# Fitting a minibinder to a condensin subunit

The binder covers a largely helical surface on a condensin complex subunit 1 C-terminal domain-containing protein from Ascaridoidea nematodes, where hydrophobic side chains lie among polar and charged ones.

Target sequence: MFGELGARVGACDCFREQLLVNIVSILLHLNDEEDQVKQMCARCLVLVGDLLNSDTAASLIGRELKADEKCRNYLQFLREFCMILAFSFPDRINYYALNCNNYFKSTSSRIRANAAYMTGFLLGELTAELRSTVSKELIFAGLMLLLKDHDVEVRLSTARAISCLNNYV

Starting binder, 84 residues: MDLKEQLRKIAKLMEEGAKEIGNSKNIKELLKQLMDAIDKDDGGYLDVLARLIEAFALNSDPDNEPVNNALEELFKAFLLVLDA

The binder approaches with helices 3 and 4 and the loop between them. Each variant is built on the best design so far, the incumbent, and compared with it. All structures and binding outcomes here are computed predictions, with no measurements behind them.

## The hydrophobic patch and its edges

Is Leu58Phe with Phe75Met predicted to gain affinity? Binder Leu58 rests on target Leu156, while binder Phe75 spans a patch of Phe140, Leu143, Met144, Leu147 and Ile162. No, predicted affinity falls, and the starting design stays. Phe58 still meets Leu156, but Met75 misses Leu143. A flexible chain may fill the patch less well than a ring, though either replacement could be responsible.

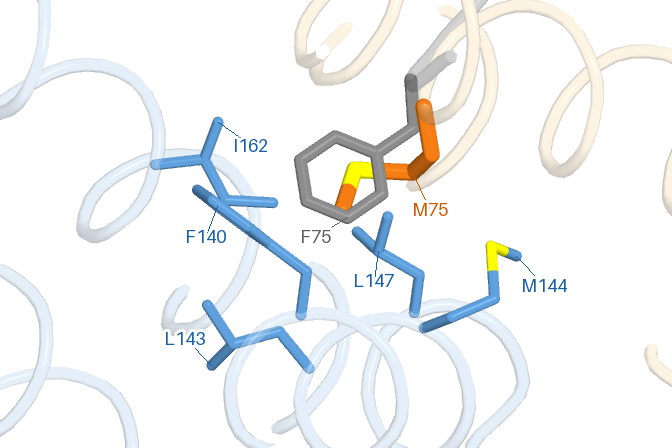
Phe75Met beside target Phe140, Leu143, Met144, Leu147 and Ile162, with the old side chain gray, the new orange and the target blue. These views use one predicted model apiece and draw its polar contacts as dashes; a bond that most other predictions lack is treated as absent in the text.

What do Ala50Ser and Leu82Ile do to binding? Binder Ala50 grazes target Ser163, and binder Leu82 lies against Leu165 and Tyr168. They strengthen predicted binding, and both enter the incumbent. Ser50 settles against Ser163 and hydrogen-bonds to Asn166, while Ile82 keeps leucine's partners. A small hydroxyl plausibly suits this polar edge, although its contribution is not isolated.

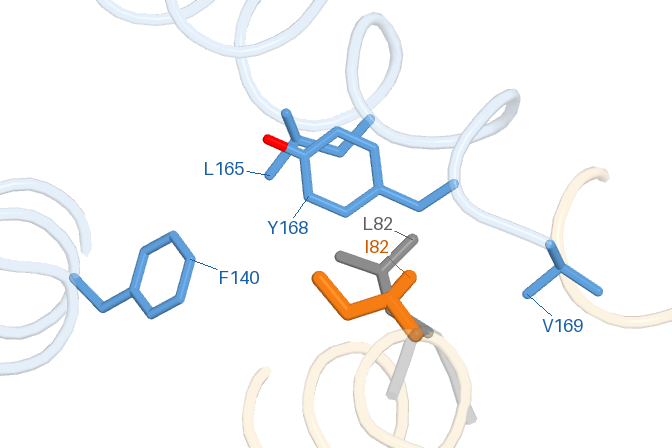
Leu82Ile with target Phe140, Leu165, Tyr168 and Val169.

Would you expect Leu58Met, Ile82Lys and Asp83Ser to destabilise the complex? In the binder, Leu58 now only brushes target Val152 and Arg155, Ile82 contacts Leu165 and Tyr168, and Asp83 skims Lys136. Yes, the predicted destabilisation is large, and the incumbent stands. Met58 reaches Leu156, and Ser83 has no lasting partner. Lys82 keeps the old contacts, adds Val169 and hydrogen-bonds to the Leu165 backbone, but binder Ser50 loses its packing against Ser163. Placing a charge among hydrophobic groups may cost more than the new bond repays.

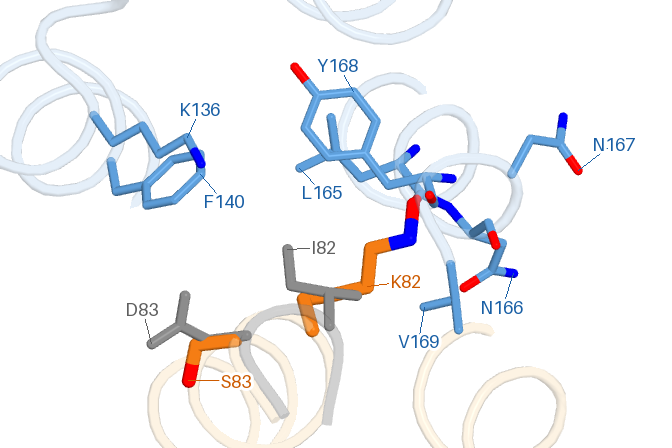
Ile82Lys and Asp83Ser near target Lys136, Leu165, Tyr168 and Val169.

How would you characterise the outcome of Leu58Met, Phe75Leu and Phe78Met? Binder Leu58 is peripheral, Phe75 covers the target's patch, and Phe78 sits on target Ile162 and Leu165. Predicted binding is severely impaired, so none is kept. Met58 again finds Leu156, but Leu75 loses Leu143 and Leu147, and Met78 loses Ile162. Removing both rings probably leaves the hydrophobic surface underfilled.

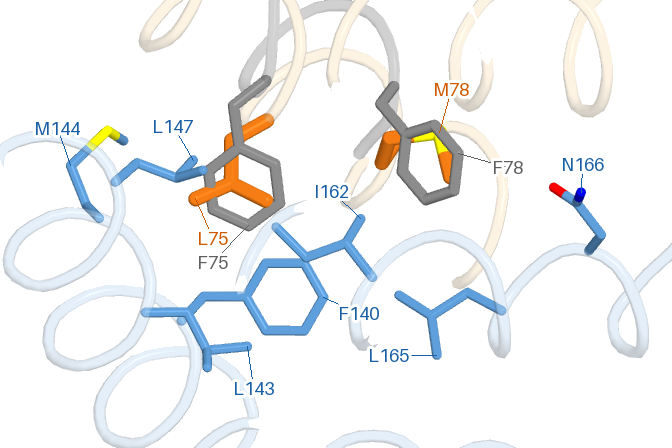
Phe75Leu and Phe78Met with target Phe140, Leu143, Leu147, Ile162 and Leu165.

Does Glu54Val with Phe75Met raise affinity? Binder Glu54 leans on target Leu156 and Ala159 and forms a salt bridge with Arg160, while Phe75 occupies the patch. No, predicted affinity drops sharply, leaving the incumbent in place. The variant cannot be positioned reliably, so its contacts are unknown. Valine cannot make the salt bridge, and losing that together with the ring may remove two anchors.

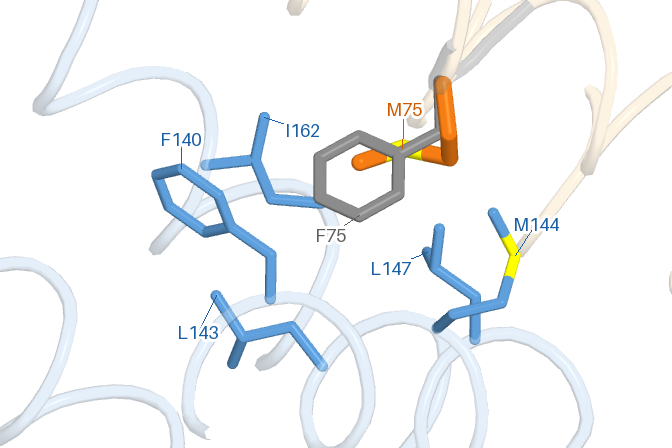
Phe75Met, laid onto the earlier design's pose, with target Phe140, Met144, Leu147 and Ile162.

## Helix flanks and the connecting loop

How do Met35Arg, Leu46Ala and Leu71Val affect binding? Binder Met35, in helix 2, has no persistent target contact, Leu46 presses on target Asn166 and Val169, and Leu71 hardly reaches Leu147. Predicted binding strengthens, and all three join the incumbent. Arg35 also stays off the target, Ala46 largely withdraws from its partners, and Val71 now packs against Leu147. Smaller side chains may let the helices seat better, but no single replacement can be credited.

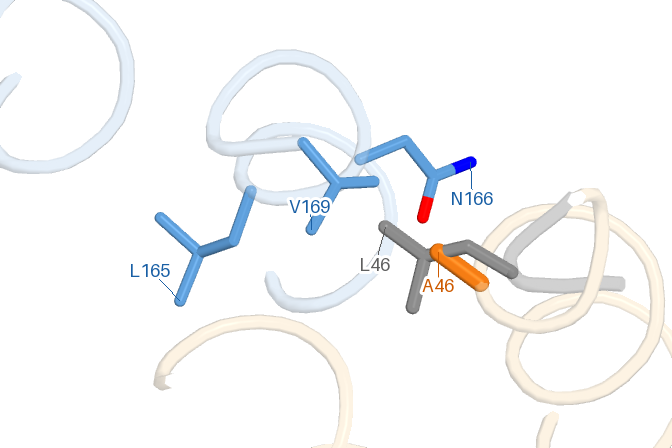
Leu46Ala beside target Leu165, Asn166 and Val169.

Should Val71Ile, Phe78Ile and Asp83Gln destabilise the complex? Binder Val71 touches target Leu147, Phe78 bridges Ile162 and Leu165, and Asp83 has no regular partner. Yes, the modelled complex is much less stable, and the variant is dropped. Ile71 keeps Leu147 and Gln83 stays unengaged, but Ile78 loses Leu165. Binder Ser50 and Glu54 also lose packing against Ser163 and Ala159, respectively. A short, branched side chain may fit position 78 poorly.

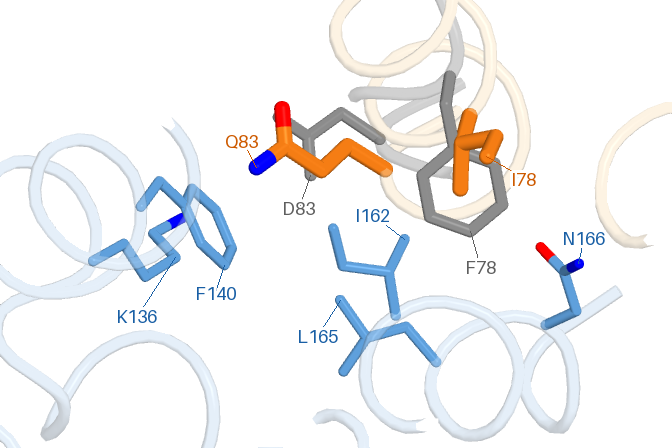
Phe78Ile and Asp83Gln near target Lys136, Ile162 and Leu165.

What outcome follows from Pro62Leu with Phe78Ile? Binder Pro62, in the loop, lightly contacts target Lys148, Asp149, His150 and Arg155, while Phe78 lies across Ile162 and Leu165. Predicted binding is greatly impaired, and the incumbent remains. Leu62 rests against Lys148 and Arg155, while Ile78 again misses Leu165. The repeat casts suspicion on Ile78, although removing proline could also loosen the loop.

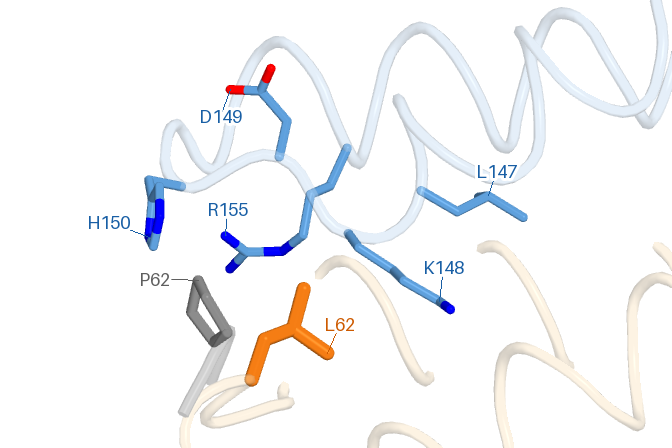
Pro62Leu with target Lys148, Asp149, His150 and Arg155.

## The polar rim

Is Asp47Gln with Asn68Val an affinity gain? Binder Asp47 now only grazes target Asn166, and binder Asn68 lies along Lys148. No, predicted affinity is essentially unchanged, so neither is adopted. Gln47 remains marginal, and Val68 still meets Lys148, presumably because lysine's hydrocarbon stem accepts a nonpolar neighbour. Binder Ser60 loses a hydrogen bond to Arg155 without evident cost.

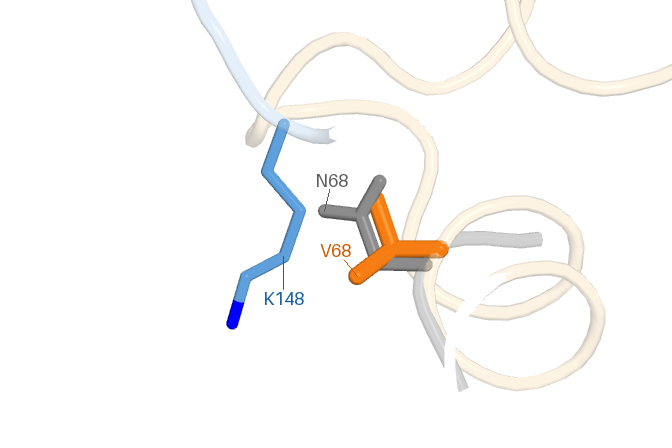
Asn68Val beside target Lys148.

What do Asp47Gln and Leu58Ala do to binding? Binder Asp47 and Leu58 make only glancing contacts, with target Asn166 and Val152 respectively. Nothing notable happens: predicted binding holds steady, and the incumbent stays. Gln47 still skims Asn166, and Ala58 brushes Val152 and Leu156. Neither original side chain seems to contribute much.

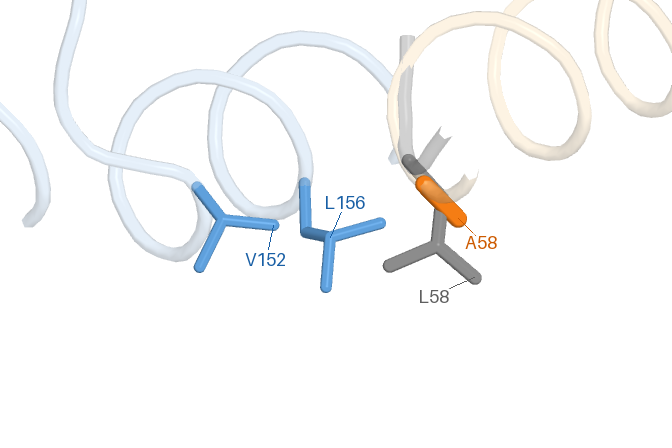
Leu58Ala with target Val152 and Leu156.

Would Asp47Tyr, Ser50Asn and Phe78Arg be expected to destabilise the complex? Binder Asp47 skims target Asn166, Ser50 hydrogen-bonds to it and touches Ser163, and Phe78 covers Ile162 and Leu165. Yes, the complex is predicted to be less stable, and all three are discarded. Tyr47 finds no stable partner, and Asn50 keeps Ser163 but lacks the hydrogen bond. Arg78 trades packing for hydrogen bonds to Asn166 and the Ser163 and Leu165 backbone. Binder Ile53 and Ile82 also lose Leu147 and Leu165, respectively, so the new bonds probably fail to offset lost hydrophobic cover.

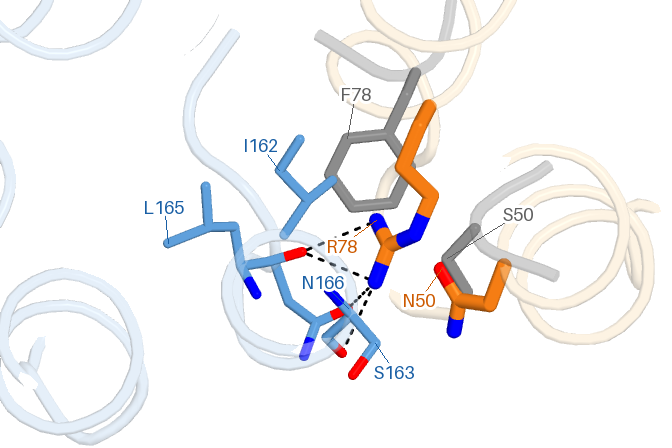
Phe78Arg and Ser50Asn with target Ile162, Ser163, Leu165 and Asn166.

## Where helices 3 and 4 meet the target

How would you describe the outcome of Ile53Phe, Ala57Met and Phe75Val? Binder Ile53 contacts target Leu147 and Ala159, Ala57 nestles against Arg155 with a backbone hydrogen bond, and Phe75 fills the patch. Predicted binding is badly impaired, so the incumbent holds. The binder shifts: Phe53 meets Ile162 instead, Met57 touches Arg155 without the bond, and Val75 retains only Phe140 and Met144. Hydrogen bonds from binder Ser50 and Ser60 also disappear. Adding bulk to helix 3 while removing it from helix 4 likely spoils the fit.

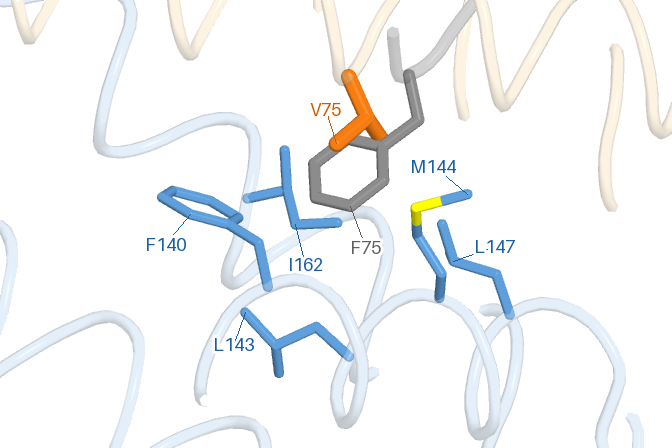
Phe75Val with target Phe140, Leu143, Met144, Leu147 and Ile162.

Do Phe78His and Leu79Ala improve affinity? Binder Phe78 rests on target Ile162 and Leu165, and binder Leu79 on Phe140. No, predicted affinity stays about the same, and neither is carried forward. His78 gives up Leu165 but keeps Ile162 and hydrogen-bonds to Asn166, while Ala79 still touches Phe140. Histidine may be tolerated because it preserves a flat ring and adds a polar contact, compensation that isoleucine cannot offer.

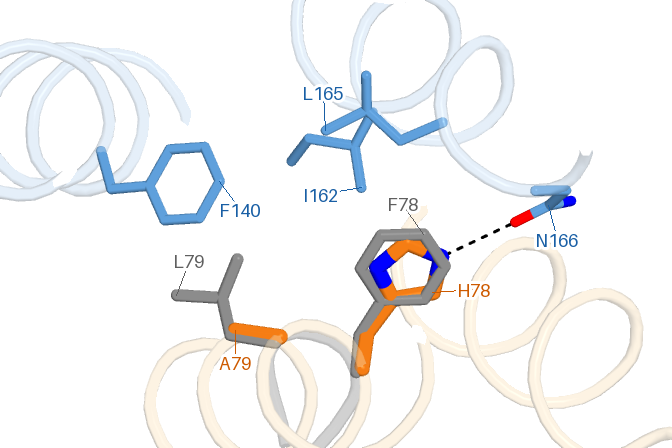
Phe78His and Leu79Ala with target Phe140, Ile162, Leu165 and Asn166.

What effect do Ala46Met, Ser50Ala and Lys76Arg have on binding? Binder Ala46 sits just within reach of target Asn166 and Val169, Ser50 touches Ser163 and bonds to Asn166, and Lys76 grazes Met144. They weaken predicted binding greatly and are set aside. Met46 presses on Asn166 and Val169, Ala50 keeps Ser163 but loses the bond, and Arg76 has no consistent contact. Binder Asp83 gains a salt bridge with Lys136. Restoring bulk at 46 and removing the hydroxyl at 50 plausibly undoes earlier gains.

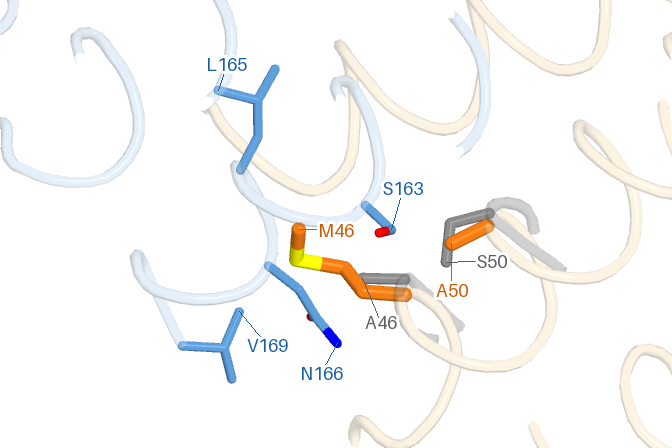
Ala46Met and Ser50Ala with target Ser163, Asn166 and Val169.

Would you expect Ser50Glu, Phe75Met and Leu79Tyr to destabilise the complex? Binder Ser50 engages target Ser163 and Asn166, Phe75 spans the patch, and Leu79 meets Phe140. Yes, predicted stability falls steeply, and the incumbent is retained. Glu50 touches Ser163 without bonding to Asn166, and Tyr79 contacts Glu137 and Phe140. Met75 keeps all of phenylalanine's partners, so the contacts explain the drop only partly. The lost bond may matter, and touching the same residues need not mean fitting them equally well.

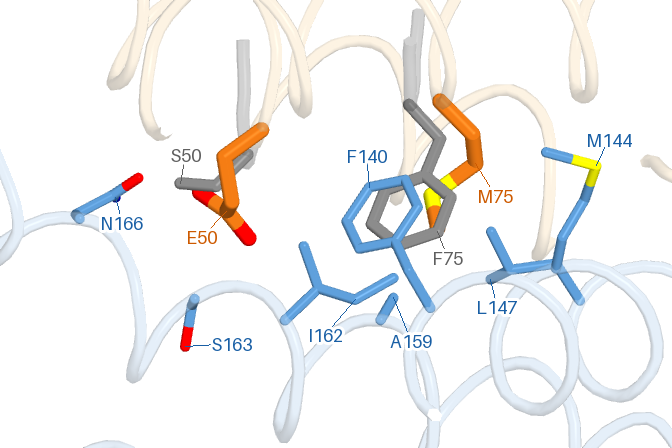
Phe75Met and Ser50Glu with target Phe140, Leu147, Ile162, Ser163 and Asn166.

## What the target asks of a binder

The best design carries Met35Arg, Leu46Ala, Ala50Ser, Leu71Val and Leu82Ile. It is predicted to bind far better than the start, with a confidently modelled interface.

Its sequence: MDLKEQLRKIAKLMEEGAKEIGNSKNIKELLKQLRDAIDKDDGGYADVLSRLIEAFALNSDPDNEPVNNAVEELFKAFLLVIDA

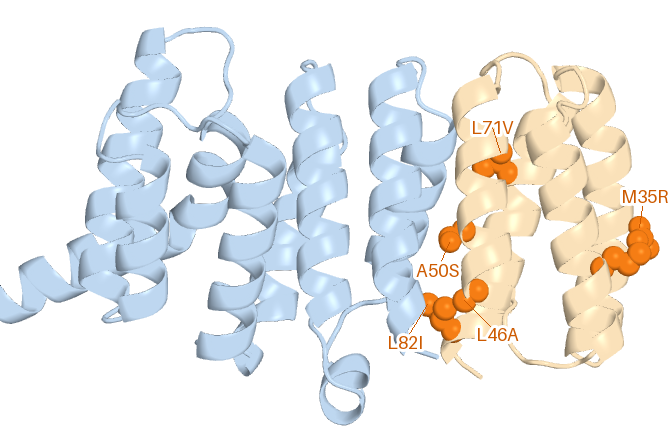
The whole final complex, with the target pale blue, the binder pale orange and side chains that differ from the start as orange spheres.

The predictions favor a hydrophobic centre, with binder Phe75 over the target's patch, supported by Ile53 and Val71 against Leu147 and Ile82 against Leu165, Tyr168 and Val169. Position 78 appears to need a flat ring over target Ile162, either phenylalanine or histidine.

Around that centre, the favored binder has a small residue at 46 and serine at 50 bonding to target Asn166. Binder Glu54 and Glu72 pair with target Arg160 and Lys148, while Ala57 and Ser60 hold Arg155 through backbone hydrogen bonds. Binder positions 47, 58, 68 and 79 tolerate some change.

Replacements always came in groups, so individual effects remain inferences. Still, the predictions argue against replacing Phe75, Ser50 or Glu54, putting a charge at 78 or 82, using isoleucine or methionine at 78, or adding bulk at 46, 53 and 57.